User: The target is PTS sugar transporter subunit IIB.

Target sequence: MNILLACSSGMSTSLVVKKMQEAAAKRNLECKIWAVAQDKVEEEMKKADVLLIGPQMRFLKQKFETMAKEIGINMDIIKPMDYGRCDGNAILDAAIDLIKE

Starting binder: NNEAEKFVKDLRDEVNEQIDYFRKKKKNKDDDDELIEAQINFIYDLIDDGEEFIKYKEKNDDDDDDDDIEEEILKYLKEIKDIVIELLKDLFN

Predicted starting complex, target first:
């Protein structure tokens, strides 16, 4: 499964992706998990099964929701406390739940 | 708008003070340092998001009623402040 994060570049984003990759590995899930900046989302989401938006970009939810609907994938905003704690398991769970909808 | 910009500036100043206090009180631990710096970075990213929202609304809003726009901006900024406060509490634990 392919999980795309739309986030700002930075230390918090790198750690979130790392923690999600570790959680997937512990579950023996074949996952591709990567993050891109806002201006790359439209191109990269064509390769994704789900789009998660960092809470630092939440005012753009409607824009990305429209894009996701056009290509037939689900999207949601990562819960701010899960993101701030770098809780890879919680964020991975949210991504899997969105894929199953 | 000056009120929204003042709100964000005041929030950033408050966060700066609390982070400075936290850093002076905290003893160095290698693993804690990476996670802590990521959490601090995210808190500042949320504040920057508030500044970007102000710019976004001033640029993209065709509404005639400036009071409605200002209220919407301040509501968004208050939501950011609530999140930042909760993250700071989590960080200090």
């Amino acid at each position: 499964m392919n999980i795309l994060l739309a986030c700002s570049s930075g230390m918090s984003t790198s750690l979130v992706v790392k923690k999600m990759q570790e959680a997937a590995a512990k579950r023996n899930l074949e996952c591709k998990i990567w993050a891109v900046a806002q201006d790359k989302v439209e191109e990269e989401m064509k390769k994704a099964d789900v789009l998660l938006i960092g809470p630092q970009m939440r005012f753009l939810k409607q824009k990305f929701e429209t894009m996701a609907k056009e290509i037939g994938i689900n999207m949601d905003i990562i819960k701010p406390m899960d993101y701030g704690r770098c809780d890879g398991n919680a964020i991975l769970d949210a991504a899997i739940d969105l894929i199953k909808e | 708008n000056n009120e929204a910009e003042k709100f964000v500036k005041d929030l950033r100043d408050e966060v700066n003070e609390q982070i400075d206090y936290f850093r002076k009180k905290k003893k160095n631990k290698d693993d804690d340092d990476e996670l802590i710096e990521a959490q601090i970075n995210f808190i500042y990213d949320l504040i920057d998001d508030g500044e970007e929202f102000i710019k976004y609304k001033e640029k993209n809003d065709d509404d005639d009623d400036d009071d409605d726009i200002e209220e919407e901006i301040l509501k968004y900024l208050k939501e950011i402040k609530d999140i930042v406060i909760e993250l700071l509490k989590d960080l200090f634990n």

Model: All structures and outcomes here are computed predictions, with nothing measured in a lab.

User: Should the binder's Glu52Trp be considered a gain-of-binding substitution?

Model: No, it is predicted to lose binding. Glu52, in helix 2, has no steady target contact. Tryptophan reaches the target's Phe59, but binder contacts with Met11 and Ser12 disappear, suggesting that the large ring shifts the helix.

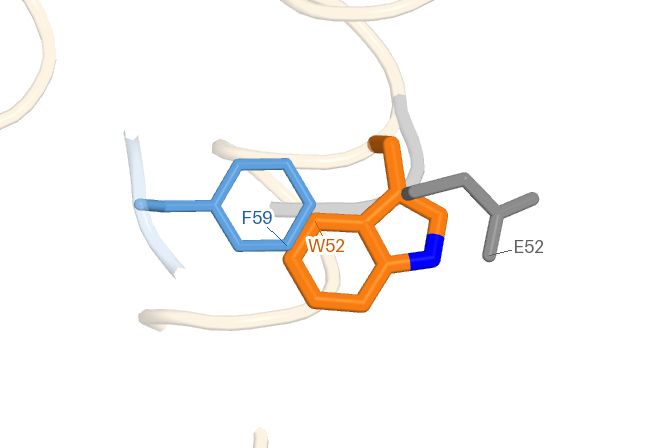
Glu52Trp beside the target's Phe59, with the old side chain gray, the new one orange and target residues blue. Each close-up shows one of several predicted models, with close polar atoms joined by dashes; a bond that most other predictions lack is treated as absent in the text.

User: Can I order Asp49Ser without worrying about losing binding?

Model: Yes, predicted binding improves, making this the parent. Position 49, in helix 2, keeps the target's Gln56 and gives up Phe59. Binder Asn41 gains a hydrogen bond to the target's Met11 backbone and binder Tyr56 reaches Leu60, though Ala38 loses Met11. A small, uncharged side chain may let the helix settle better.

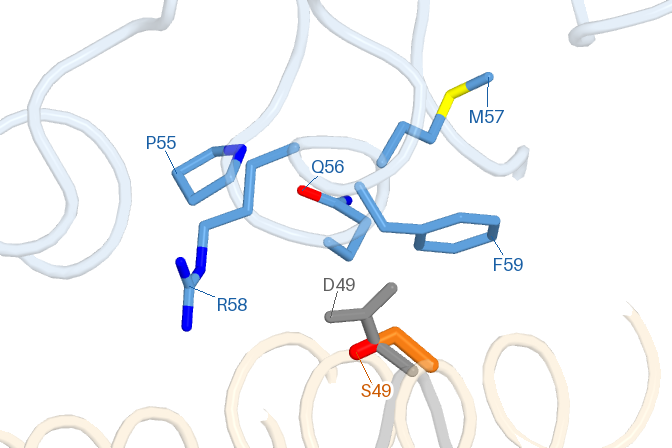
Asp49Ser with target residues Pro55 through Phe59.

User: Is Glu37Met with Tyr76Ile predicted to improve on the parent?

Model: No, it is a predicted step backward. Position 37, in helix 2, touches the target's Met11 either way. Tyr76, in helix 3, lies against the target's Arg58 and Phe59, whereas isoleucine only grazes Arg58. Losing the ring is a plausible cause, though the substitutions are not separated.

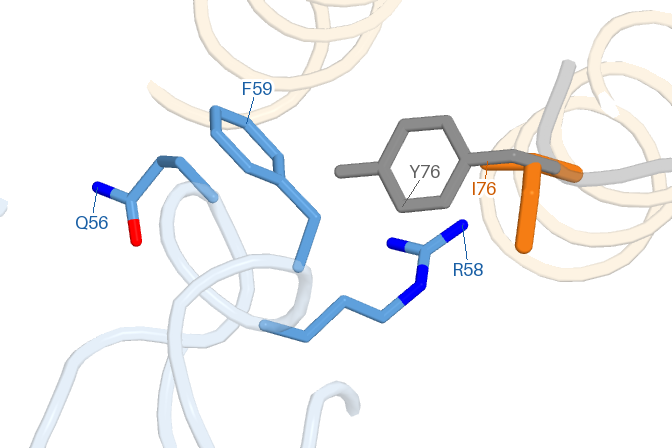
Tyr76Ile with the target's Gln56, Arg58 and Phe59.

User: What is the expected affinity change for Ala38Leu with Tyr76Val?

Model: A predicted decrease. Ala38, in helix 2, touches the target's Ser12 and Leu15; leucine keeps only Leu15, and binder Glu34 loses its salt bridge to Lys18. Valine, like isoleucine, hardly reaches the target's Arg58 and misses Phe59. Either change could be responsible.

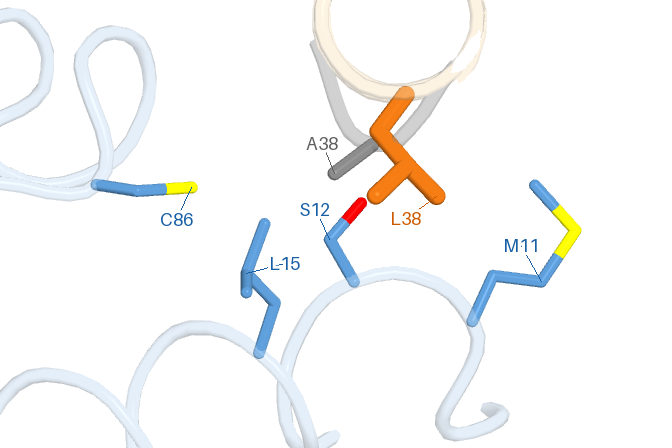
Ala38Leu with the target's Met11, Ser12, Leu15 and Cys86.

User: Does Glu34Gln count as a gain of binding?

Model: No, it is predicted to be neutral. Glu34, in helix 2, rests on the target's Leu15 and pairs with Lys18. Uncharged glutamine only brushes them, so that salt bridge seems dispensable.

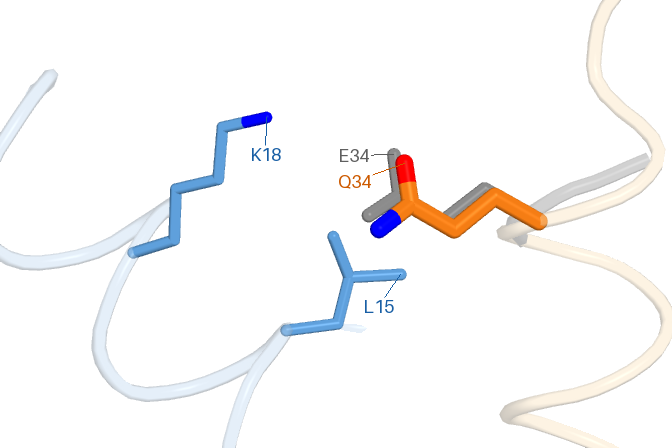
Glu34Gln with the target's Leu15 and Lys18.

User: Can I order Phe53Tyr with Asp90Glu without losing binding?

Model: Yes, predicted binding holds steady, and the parent stays. Either ring at 53, in helix 2, meets the target's Phe59. Either acid at 90, in helix 3, touches the target's Met81 and forms a salt bridge with Arg85.

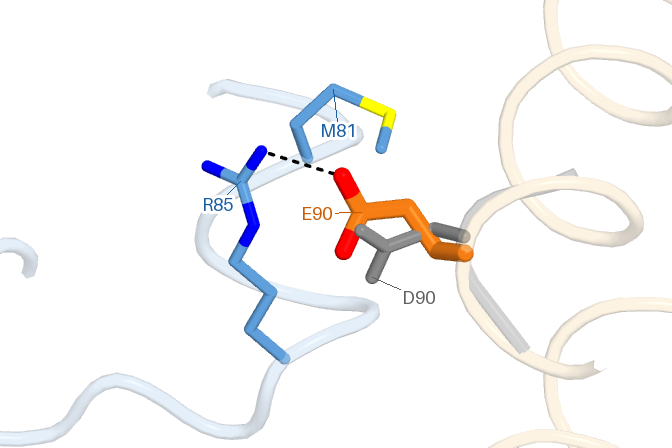
Asp90Glu with the target's Met81 and Arg85.

User: Would Tyr56Ile with Glu86Met beat the parent?

Model: No, they are predicted to be roughly equal. Isoleucine at 56, in helix 2, keeps the target's Phe59 but drops Leu60. At 86, in helix 3, methionine largely loses glutamate's contact with the target's Met81. Neither lost contact appears essential.

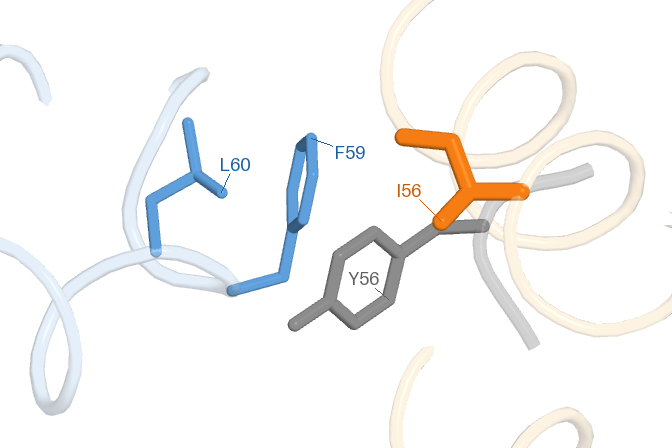
Tyr56Ile with the target's Phe59 and Leu60.

User: How should affinity change for Phe42Arg with Tyr56Ile?

Model: A large decrease is predicted. Phe42, in helix 2, nestles among the target's Pro55, Gln56, Pro80, Tyr83 and Gly84. Arginine keeps only Tyr83 of these, turning toward Ser12 and Cys86, while Ile56 trades the target's Leu60 for Arg58. Since the previous round tolerates Tyr56Ile, the likelier culprit is a charge replacing the ring in this largely nonpolar patch.

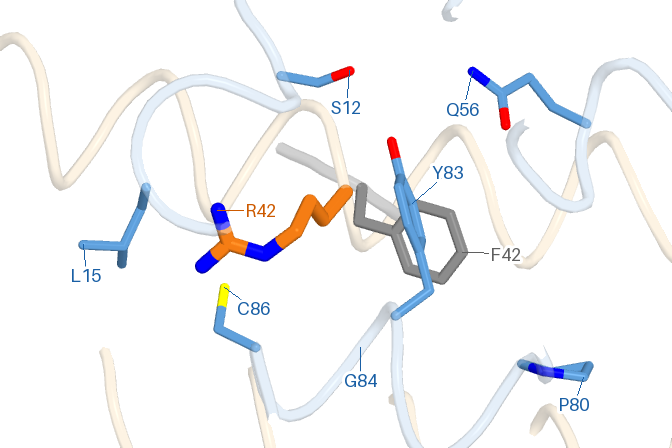
Phe42Arg with target residues including Ser12, Gln56, Pro80, Tyr83 and Gly84.

User: Is Phe42Trp with Ser49Leu a gain-of-binding variant?

Model: No, predicted binding falls sharply. No reliable bound arrangement emerges, so there are no new contacts to read. Both substitutions add bulk to helix 2 where the parent meets the target's Gln56, so crowding is possible, but neither can be singled out.

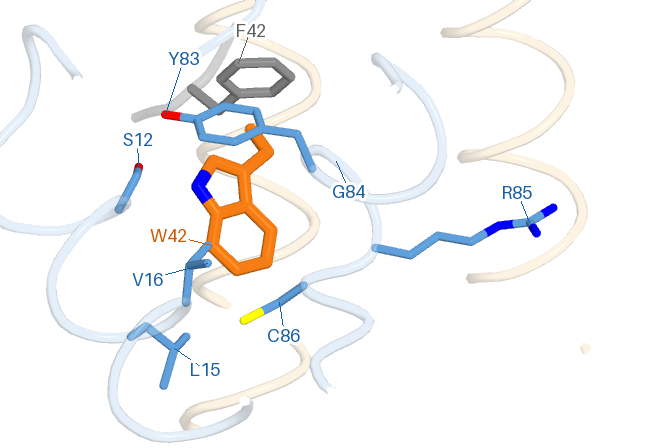
Phe42Trp with target residues including Ser12, Leu15, Tyr83 and Gly84.

User: Is Asp45Glu safe to order?

Model: Yes, binding is expected to hold, though the parent stays. Asp45, in helix 2, hydrogen-bonds to the target's Ser8 and touches Gln56. The longer glutamate bonds to Ser8, Ser12 and Gln56, perhaps merely replacing bonds to water.

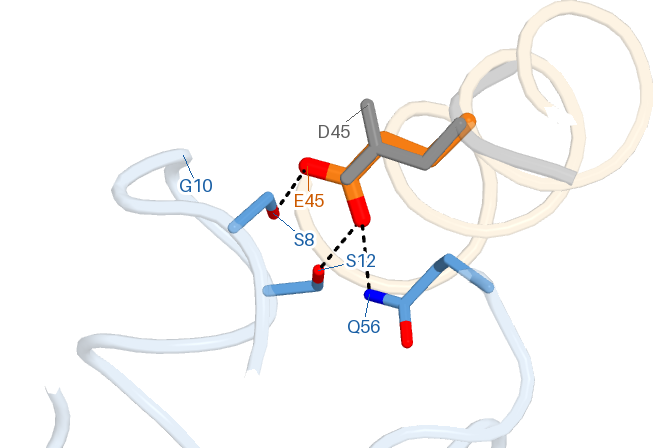
Asp45Glu with the target's Ser8, Gly10, Ser12 and Gln56.

User: Does Leu35Tyr improve on the parent?

Model: No, the prediction is about level. Position 35, in helix 2, keeps the target's Leu15 and exchanges Cys86 for Arg85, suggesting room for either large side chain.

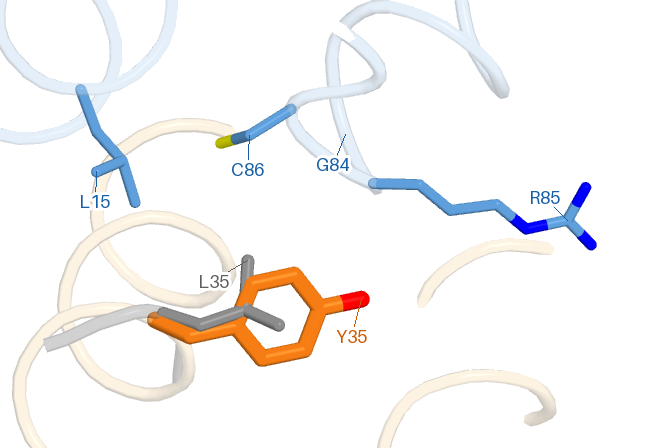
Leu35Tyr with the target's Leu15, Gly84, Arg85 and Cys86.

User: What affinity change is expected for Gln39Ala with Phe53Tyr?

Model: A predicted increase, so both enter the parent. Alanine at 39, in helix 2, gives up glutamine's hydrogen bond to the target's Gly84 backbone, while Tyr53 stays on Phe59. Binder Tyr76 gains a hydrogen bond to that Phe59's backbone, and Asn41 now packs against the target's Ser12, though Asp45 slips off Gln56. Trimming position 39 may allow better seating, but it is never tried alone.

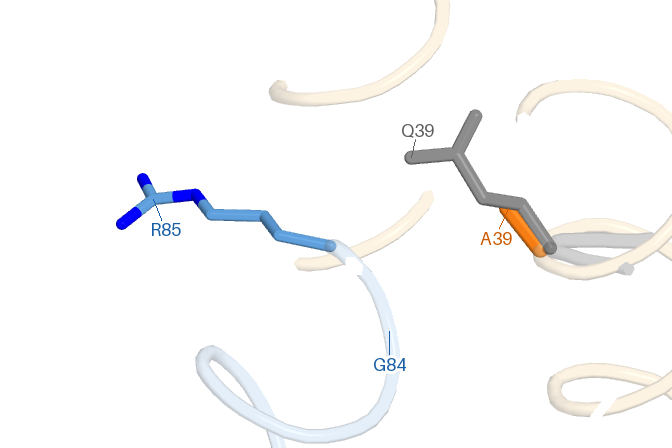
Gln39Ala with the target's Gly84 and Arg85.

User: Should Ser49Tyr be considered a gain of binding?

Model: No, a loss is predicted. Tyrosine adds the target's Ser8 and Met57 to serine's Gln56 contact, but binder Leu46 leaves Pro55 and Tyr76 loses its backbone hydrogen bond. The ring may wedge the surfaces apart.

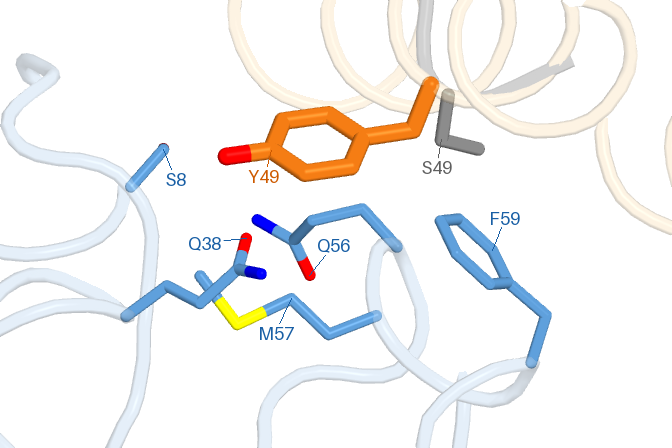
Ser49Tyr with target residues including Ser8, Gln56, Met57 and Phe59.

User: Can I order Ala38Leu alone without losing binding?

Model: No, predicted binding drops. Leucine keeps the target's Met11 and Leu15 but loses Ser12, while binder Glu34 and Leu35 leave Leu15 and Glu37 leaves Met11. The gap appears too narrow for leucine.

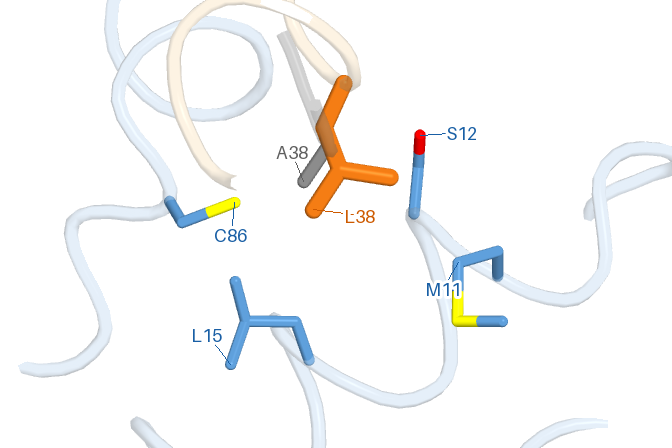
Ala38Leu with the target's Met11, Ser12, Leu15 and Cys86.

User: Is Tyr76Phe with Leu87Tyr an improvement on the parent?

Model: No, it is predicted to be far worse, with no dependable complex to inspect. Phenylalanine lacks the hydroxyl that presumably bonds to the target's Phe59 backbone. Tyrosine enlarges position 87, in helix 3, where leucine meets the target's Met81. Either could contribute.

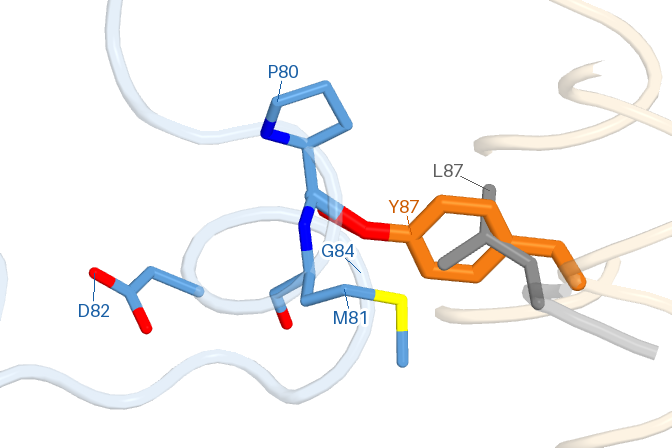
Leu87Tyr with the target's Pro80, Met81, Asp82 and Gly84.

User: What affinity change is expected for Asp45Glu on this parent?

Model: None to speak of is predicted. Aspartate now only skims the target. Glutamate hydrogen-bonds to the target's Ser12 and Gln56, but binder Asn41 loses its packing against Ser12. Again, extra hydrogen bonds bring no computed gain.

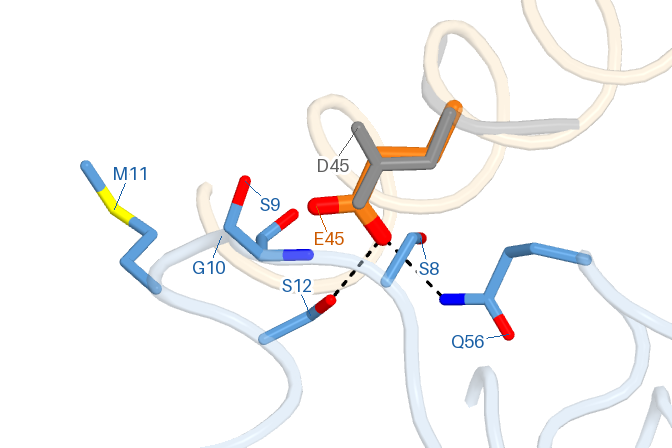
Asp45Glu with the target's Ser8 through Ser12, and Gln56.

User: Which design comes out best, and what does this target want?

Model: The best carries Gln39Ala, Asp49Ser and Phe53Tyr, and is predicted to bind far better than the start.

Final binder: NNEAEKFVKDLRDEVNEQIDYFRKKKKNKDDDDELIEAAINFIYDLIDSGEEYIKYKEKNDDDDDDDDIEEEILKYLKEIKDIVIELLKDLFN

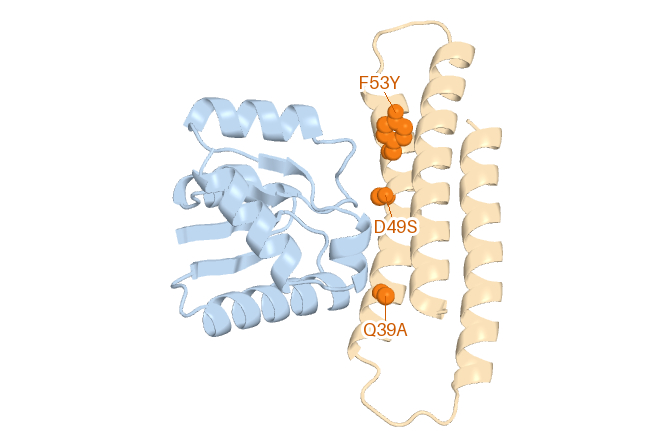
The final complex, with the target pale blue, the binder pale orange and side chains that differ from the start as orange spheres.

The predictions favor a close-fitting helix 2, with phenylalanine at 42 against the target's Pro55, Pro80 and Tyr83, Asn41 bonding to Met11 and Ser12, and small side chains at 38 and 49. Alanine at 39 is favored together with tyrosine at 53.

In helix 3, they favor keeping Tyr76 on the target's Arg58 and Phe59, and Leu87 on Met81, although these positions, like 42, change only in paired substitutions. The best design also retains acids at 79 and 90, opposite the target's Arg58 and Arg85.

Binder positions 34, 35, 45, 56 and 86 appear more tolerant. The predictions argue against bulk at 38, 49 or 52, and against adding a local contact at the cost of the fit along the rest of the helix.